# Side-chain replacements in a minibinder against YwqK

The target is the immunity protein YwqK from Bacillus subtilis.

Target sequence: MENEYDMKSIKEKGVDFEDLWFSSVSDEILDNPEDENGQPFTGLAYELYPNGQIIYFTKYKNGLAHGLTCEFYENGNKKSEKEYRYGQLHGISIIWFENGRKKSEQQYEHSILISEKNWDEEGNLLNKYEIDTDSPHFEILESRRETHINLGRE

Starting binder sequence: SEKVSREGFIIRQSTKDIVLYEQQIVELPNGEPKIVGPSFEQKKAFEAKAEELVKEGKTIEEAIEIVAEDIKEAMKEIVEEARQ

Predicted structure:
């Protein structure tokens, strides 16, 4: 993990989510209201608890989640850490219990769940999942791989 | 356009993640494959339901779980209609 989610760095480099706007016609986050020529936001955005601690932060590229999205419990422990690319889950997603133990570890590609492990609060593995290559989900994944290649994305 | 809030962002991103996961490829009557899923307006309706559930006392996680089931049910009709 890079120093970008160091709390001081996030506040220094990012913008508060309250200074951003939803598009009325797309999923994009805008840097200004649409009727004031708002453009898709690129950068780091955060929101704070009243005590000044970070609730979560997200990296955006052209109005879409791209990079890390992290959420924190009020006690400062991580609640989740998710990788996005072009607004889609892509990479590792980890969810924790408040006690700091892993609750879920997931791998995504283009918002399709590839694999998952879930644990209870005592650390016992509850279940595992791995995508079936014959499933409808895998068919969508293949379609999205092609779309992203055709758009020149990695 | 609407100002961003934590609950609004989380609800919208989570709903998008679910919609993207539940989409299906369907063979249309003309034989062509098409990816189908909730429309933008249907997605906004799911988001609004999640917001209402939170106002009623559900956690965001509980609200999203309920909406995820609603999206799965809606997909059945969407797929059926696309095949006609």
């Amino acid at each position: 993990m890079e120093n970008e989610y160091d709390m001081k760095s996030i506040k220094e480099k990012g913008v508060d989510f309250e200074d951003l706007w939803f598009s009325s016609v797309s999923d994009e986050i805008l840097d200004n209201p649409e009727d004031e020529n708002g453009q898709p936001f690129t950068g780091l955005a955060y929101e704070l608890y009243p005590n000044g601690q970070i609730i979560y932060f997200t990296k955006y590229k052209n109005g879409l989640a791209h990079g890390l999205t992290c959420e924190f419990y009020e006690n400062g422990n991580k609640k989740s850490e998710k990788e996005y690319r072009y607004g889609q889950l892509h990479g590792i997603s980890i969810i924790w219990f408040e006690n700091g133990r892993k609750k879920s570890e997931q791998q995504y590609e283009h918002s399709i769940l590839i694999s998952e492990k879930n644990w209870d609060e005592e650390g016992n593995l509850l279940n595992k999942y791995e995508i079936d290559t014959d499933s409808p989900h895998f068919e969508i994944l293949e379609s999205r791989r092609e779309t992203h290649i055709n758009l020149g994305r990695e | 356009s609407e100002k961003v809030s934590r609950e609004g962002f989380i609800i919208r991103q989570s709903t998008k993640d679910i919609v993207l996961y539940e989409q299906q490829i369907v063979e249309l009557p003309n034989g062509e494959p098409k990816i189908v899923g909730p429309s933008f307006e249907q997605k906004k309706a799911f988001e609004a339901k999640a917001e209402e559930l939170v106002k009623e006392g559900k956690t965001i996680e509980e609200a999203i779980e309920i909406v995820a089931e609603d999206i799965k049910e809606a997909m059945k009709e969407i797929v059926e209609e696309a095949r006609q």

All structures and outcomes described here are predictions of a structural model, plausible but untested by experiment.

## Trial 1. Positions 3 and 12

When binder lysine 3 is changed to histidine and arginine 12 to isoleucine, predicted binding drops sharply. Originally, Lys3 lies against target Glu18 and Trp21 and hydrogen-bonds to the Glu18 backbone, while Arg12 rests on target Phe22. The variant cannot be placed reliably, so neither replacement can be singled out. The starting design remains the template, the best design so far and the basis of the next trial.

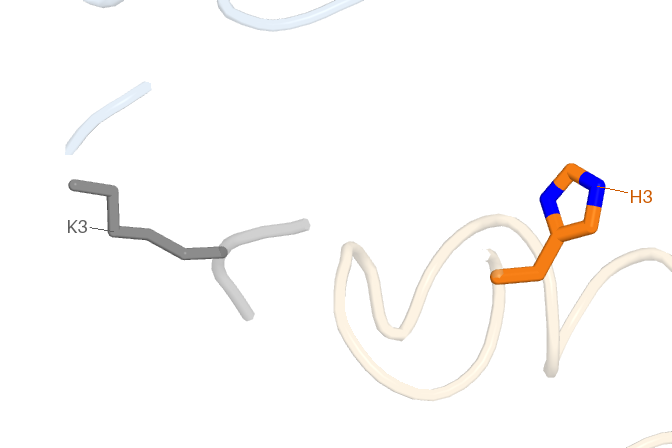
Lysine 3 to histidine, with the old binder overlaid on the new pose, the old side chain gray and the new orange; target residues, otherwise blue, are too distant to appear. In every panel, a dashed line is a polar contact in that particular model; the text follows the consensus of the predictions, so the two can differ.

## Trial 2. Position 4

The model suggests that valine 4 to isoleucine leaves affinity about where it was. Val4 nestles among target Phe17, Leu20, Trp21, Phe22 and Ile29, whereas the larger Ile4 touches only Phe22. New salt bridges from binder Arg6 to target Asp16 and Glu18 may compensate. The template keeps valine.

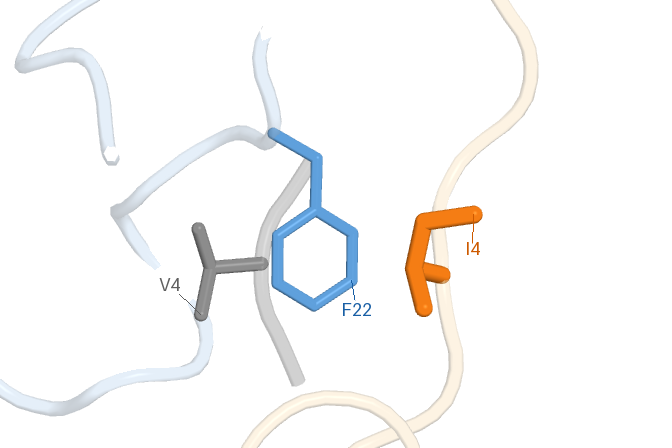
Valine 4 to isoleucine beside target Phe22, with the old binder overlaid on the new pose.

## Trial 3. Position 10

For the isoleucine 10 to tyrosine variant, computed affinity improves slightly. Ile10 only grazes target Glu71, but Tyr10 lies against it and forms a hydrogen bond. Pairing a hydroxyl with the carboxylate plausibly supplies the gain, and Tyr10 enters the template.

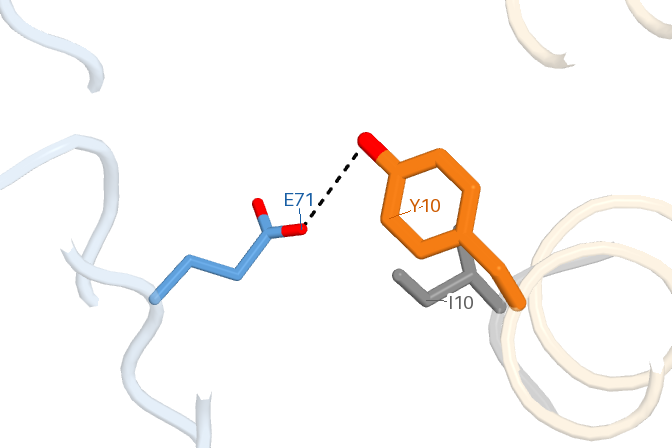
Isoleucine 10 to tyrosine, with target Glu71.

## Trial 4. Position 20

Leucine 20 to aspartate makes for a better predicted binder. Asp20 retains contact with target Ser111 and a backbone hydrogen bond to target Arg144, but gives up leucine's packing against that arginine. A negative charge may suit this polar neighborhood, although no salt bridge to Arg144 appears and the contacts do not clearly explain the gain. Asp20 is carried forward.

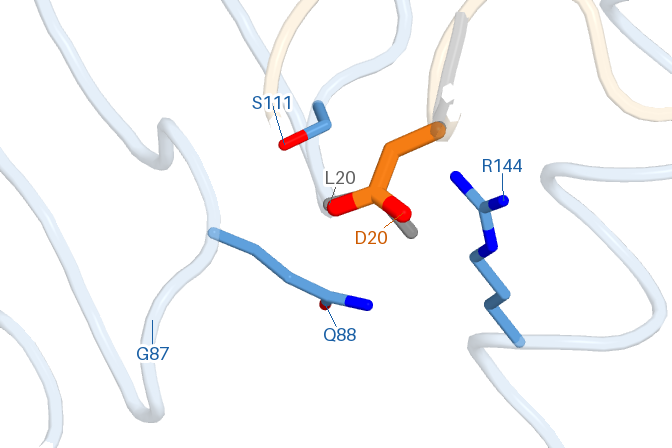
Leucine 20 to aspartate, with target Gly87, Gln88, Ser111 and Arg144.

## Trial 5. Positions 8, 10 and 20

Introduced together, glycine 8 to leucine, tyrosine 10 to isoleucine and aspartate 20 to leucine have little effect on modelled binding. Leu8 rests on target Phe22, which glycine scarcely reaches. Ile10 trades target Glu71 for Tyr56, and Leu20 adds packing against target Gln88 and Arg144. The added packing may offset the reversal of the earlier gains. The template is unchanged.

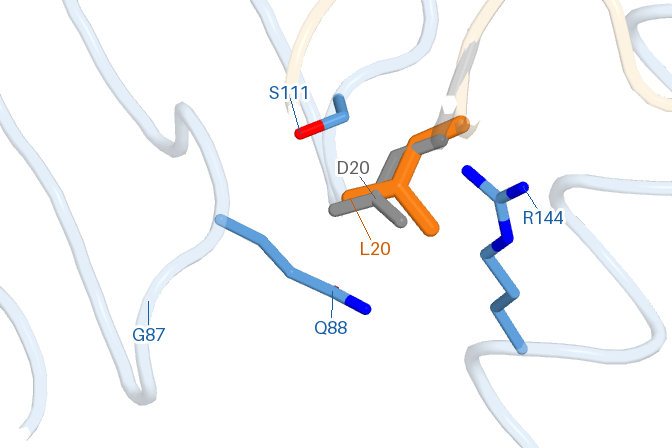
Aspartate 20 to leucine, with target Gly87, Gln88, Ser111 and Arg144.

## Trial 6. Position 17

All told, the aspartate 17 to alanine variant is predicted to bind far more weakly. Asp17, in the first helix, hydrogen-bonds to target Tyr84 and lies against both that ring and target Leu89. Ala17 holds no stable contact, suggesting that the carboxylate anchors this stretch of helix. The template retains Asp17.

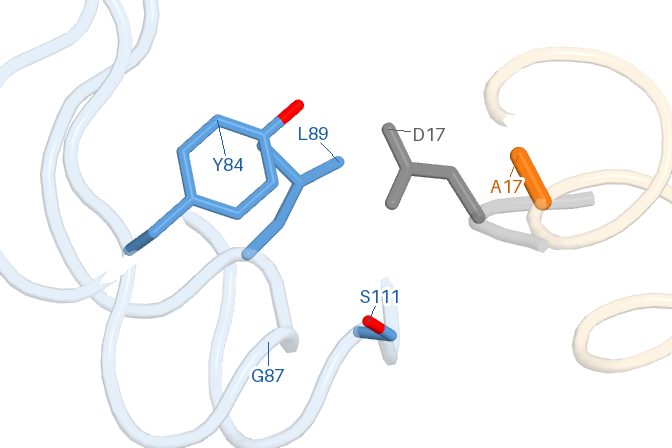
Aspartate 17 to alanine, with target Tyr84, Gly87, Leu89 and Ser111.

## Trial 7. Positions 1, 2 and 8

With serine 1 to glutamine, glutamate 2 to lysine and glycine 8 to leucine, predicted binding stays roughly level. Residue 1 moves from target Glu34 to Trp21 and Asp35, hydrogen-bonding to the latter. Lys2 keeps the backbone hydrogen bond to target Phe22 but loses packing there, while Leu8 gains it. These exchanges may cancel, and none is kept.

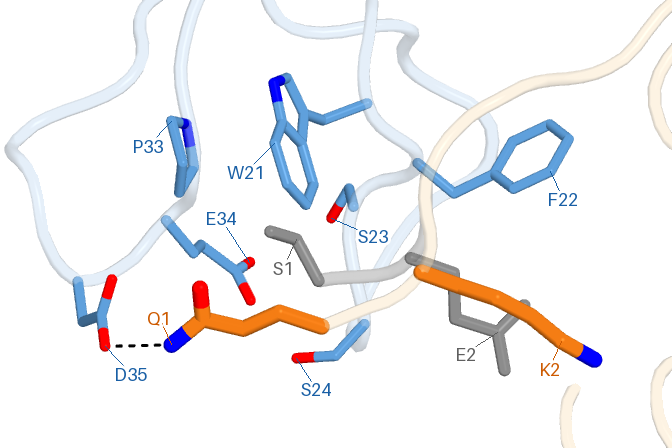
Serine 1 to glutamine and glutamate 2 to lysine, with target residues including Trp21, Phe22, Glu34 and Asp35.

## Trial 8. Positions 2 and 10

According to the model, glutamate 2 to lysine with tyrosine 10 to isoleucine leaves affinity essentially as before. Lys2 preserves the main-chain bond to target Phe22. Ile10 loses the hydrogen bond to target Glu71 but meets target Tyr56, so nonpolar contact may substitute for a modest polar one. The template stands.

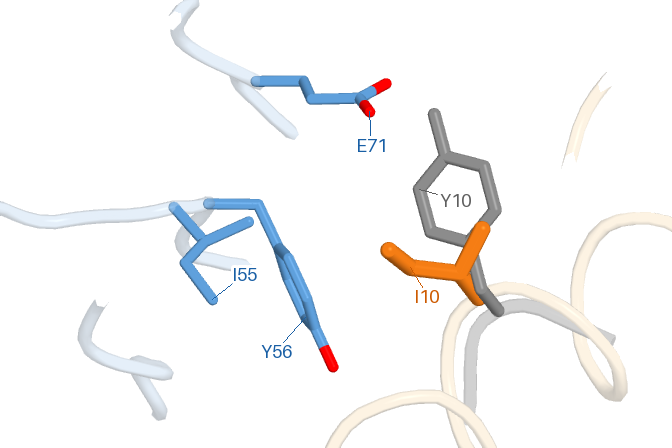
Tyrosine 10 to isoleucine, with target Ile55, Tyr56 and Glu71.

## Trial 9. Positions 8, 43 and 55

For the variant combining glycine 8 to leucine, lysine 43 to arginine and lysine 55 to glutamate, expected affinity rises slightly. Leu8 again meets target Phe22. In the second helix, Arg43 preserves lysine's salt bridge to target Asp27, and residue 55 has no lasting target contact in either form. Leucine's packing and greater helix propensity could contribute, but its effect is not isolated. All three join the template.

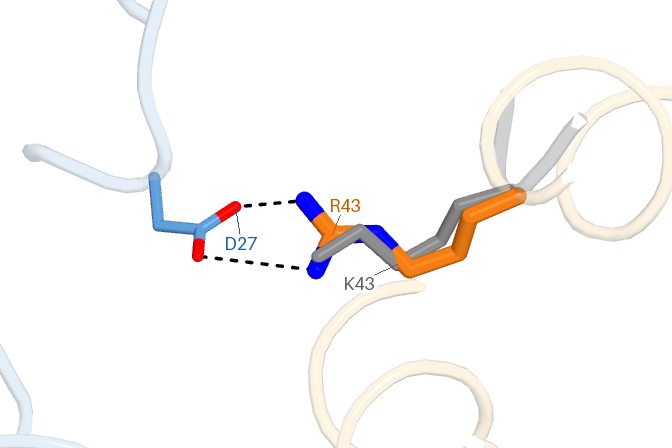
Lysine 43 to arginine, with target Asp27.

## Trial 10. Position 12

Arginine 12 to glutamine yields a worse binder in the model. Gln12 still touches target Phe22 and adds a hydrogen bond to the target Asp27 backbone. However, binder Glu2 loses its backbone bond to Phe22, and binder Ser1 leaves target Trp21 and Pro33. Disturbance of this N-terminal loop may outweigh the new bond. Arg12 stays.

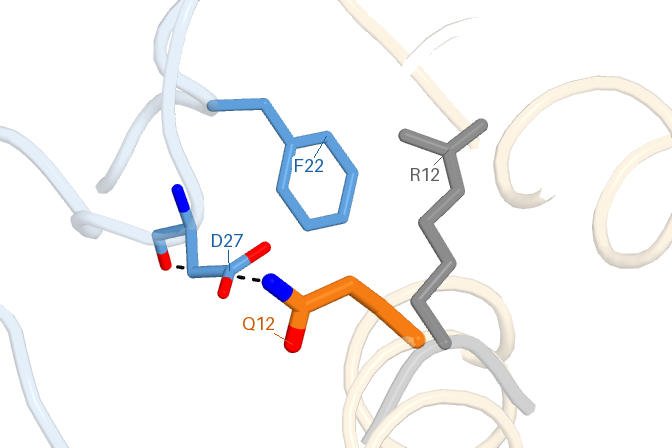
Arginine 12 to glutamine, with target Phe22 and Asp27.

## Trial 11. Position 2

Introduced alone into this template, glutamate 2 to lysine impairs predicted binding. The backbone bond to target Phe22 survives, but packing against that residue is lost, and binder Val4 parts from target Ile29. A less snug loop may be responsible, though the earlier combinations tolerate Lys2. The template keeps Glu2.

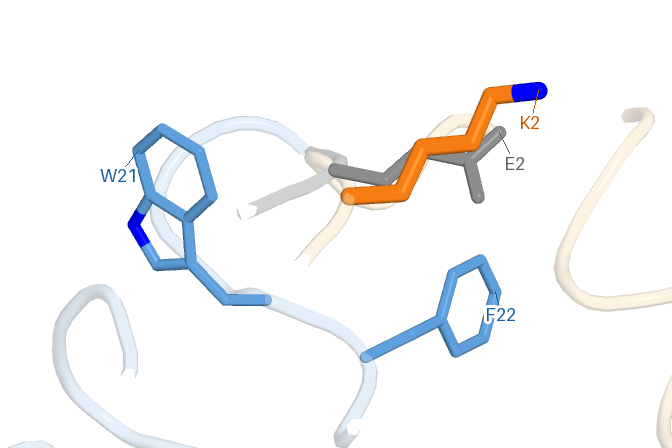
Glutamate 2 to lysine, with target Trp21 and Phe22.

## Trial 12. Positions 9 and 10

Overall, the variant with phenylalanine 9 to aspartate and tyrosine 10 to isoleucine is computed to bind slightly more strongly. Phe9 sits among target Phe17, Ile29, Tyr56, Thr58 and Tyr60. Asp9 stays against Phe17 and Tyr56 and hydrogen-bonds to Tyr56, Thr58 and Tyr60, whose hydroxyls appear to make this largely aromatic site hospitable to a carboxylate.

Binder Tyr10 by now rests on target Tyr56 rather than Glu71, and Ile10 does likewise. Both replacements enter the template, with their separate contributions unresolved.

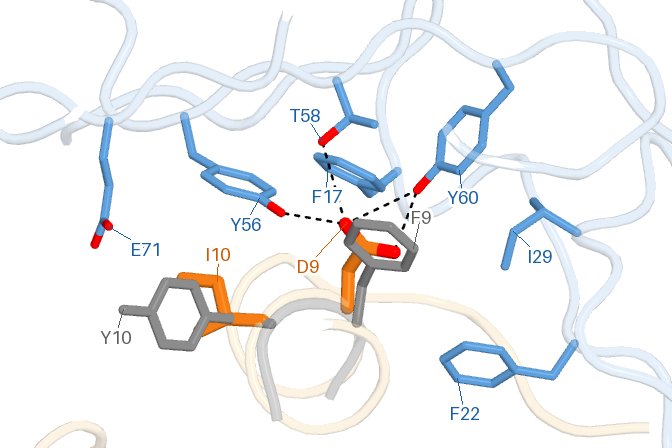
Phenylalanine 9 to aspartate and tyrosine 10 to isoleucine, with target residues including Phe17, Tyr56, Thr58 and Tyr60.

## Trial 13. Positions 6, 12 and 61

With arginine 6 to histidine, arginine 12 to valine and glutamate 61 to tryptophan, modelled binding falls steeply. In the template, Arg6 forms a salt bridge with target Glu47 and lies along target Ile55 and Tyr56. Arg12 contacts target Phe22, and Glu61, in the third helix, pairs with target Lys79. Removing these charged side chains may be costly, but the variant has no reliable bound arrangement to show why. It is not kept.

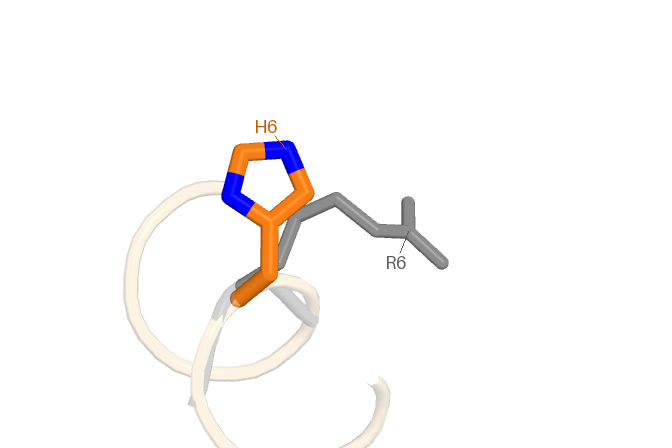
Arginine 6 to histidine, with the old binder overlaid on the new pose and no target residue near enough to draw.

## Trial 14. Positions 3, 17 and 23

The model indicates that lysine 3 to leucine, aspartate 17 to leucine and glutamine 23 to tryptophan leave affinity far lower. Leu3 loses lysine's contact with target Trp21. Leu17 touches target Leu89, Tyr108 and Ser111 but lacks the hydrogen bond to Tyr84. Trp23 exchanges a hydrogen bond to target Arg144 for contact with Ile140. The result agrees with a need for Asp17, although the other replacements may share the blame. The template is unchanged.

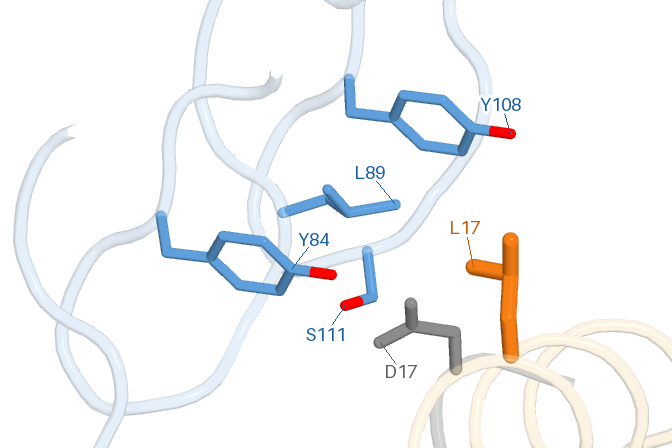
Aspartate 17 to leucine, with target Tyr84, Leu89, Tyr108 and Ser111.

## Trial 15. Positions 3, 21 and 40

Introduced together, lysine 3 to phenylalanine, tyrosine 21 to threonine and phenylalanine 40 to asparagine probably impair predicted binding. Phe3 adds contact with target Glu18 to that with Trp21. Thr21 leaves target Leu113 and His137 for a hydrogen bond to the Ser111 backbone, and Asn40 loses phenylalanine's contact with target Val25 and Ser26. The lost aromatic packing may exceed the gains, and none is carried forward.

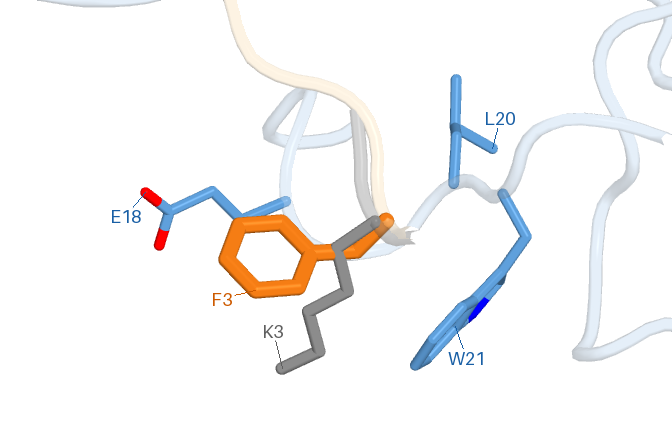
Lysine 3 to phenylalanine, with target Glu18, Leu20 and Trp21.

## Trial 16. Position 20

Aspartate 20 to leucine makes for a binder of about the same predicted strength. Leu20 adds packing against target Gln88 and Arg144, and binder Lys16 regains a salt bridge to target Asp27. Aspartate's advantage in trial 4 thus seems to depend on the surrounding sequence. The template retains Asp20.

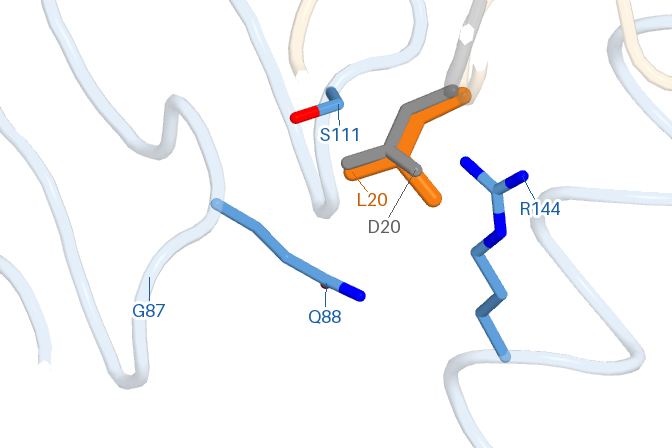
Aspartate 20 to leucine, with target Gly87, Gln88, Ser111 and Arg144.

## Trial 17. Position 2

In this template, glutamate 2 to lysine has no appreciable effect on computed binding. Lys2 keeps the backbone bond to target Phe22 and, unlike in trial 11, the packing, while binder Tyr21 loses its hold on target Leu113 and His137. The contacts do not fully explain why lysine's cost varies between backgrounds. Glu2 stays.

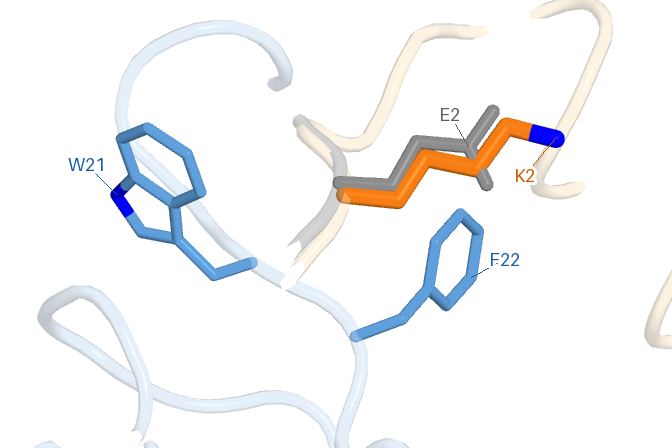
Glutamate 2 to lysine, with target Trp21 and Phe22.

## The resulting design

The best design is that of trial 12, predicted to bind far better than the start. It carries glycine 8 to leucine, phenylalanine 9 to aspartate, leucine 20 to aspartate, lysine 43 to arginine and lysine 55 to glutamate, with position 10 restored to isoleucine.

Final binder sequence: SEKVSRELDIIRQSTKDIVDYEQQIVELPNGEPKIVGPSFEQRKAFEAKAEELVEEGKTIEEAIEIVAEDIKEAMKEIVEEARQ

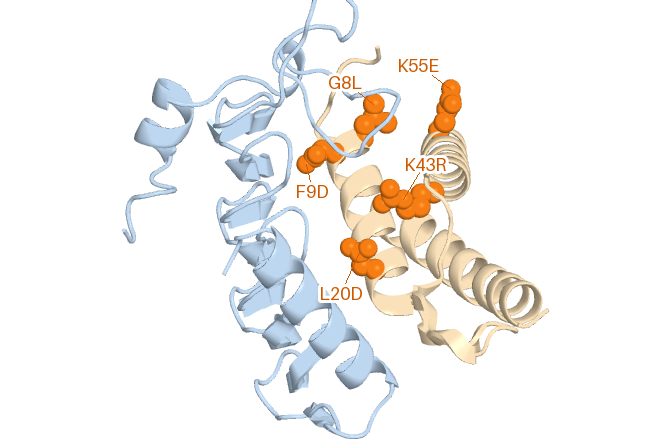
The final complex, with the target pale blue, the binder pale orange and side chains that differ from the start as orange spheres.

## What the predictions favor against YwqK

The predictions favor an interface carried by the binder's N-terminal loop and first helix. The clearest preferences are for binder Asp17, hydrogen-bonded to target Tyr84, and binder Arg12, against target Phe22. Nonpolar Val4 and Leu8 of the binder also meet Phe22. The target's Tyr56, Thr58 and Tyr60 accommodate either a ring or a carboxylate at binder position 9, with the Asp9 and Ile10 pair slightly ahead.

The best design also keeps positive binder residues 6 and 43 opposite target Glu47 and Asp27, binder Glu61 opposite target Lys79, and aromatic side chains at 21 and 40, although these are varied only in combination. Binder positions 10 and 20 are more permissive, with tyrosine and aspartate, respectively, helping in some backgrounds.

The predictions argue against nonpolar residues at binder position 17, against replacing Arg12, and probably against removing the rings at 21 and 40 together. Lysine at binder position 2 offers no predicted benefit and can carry a cost.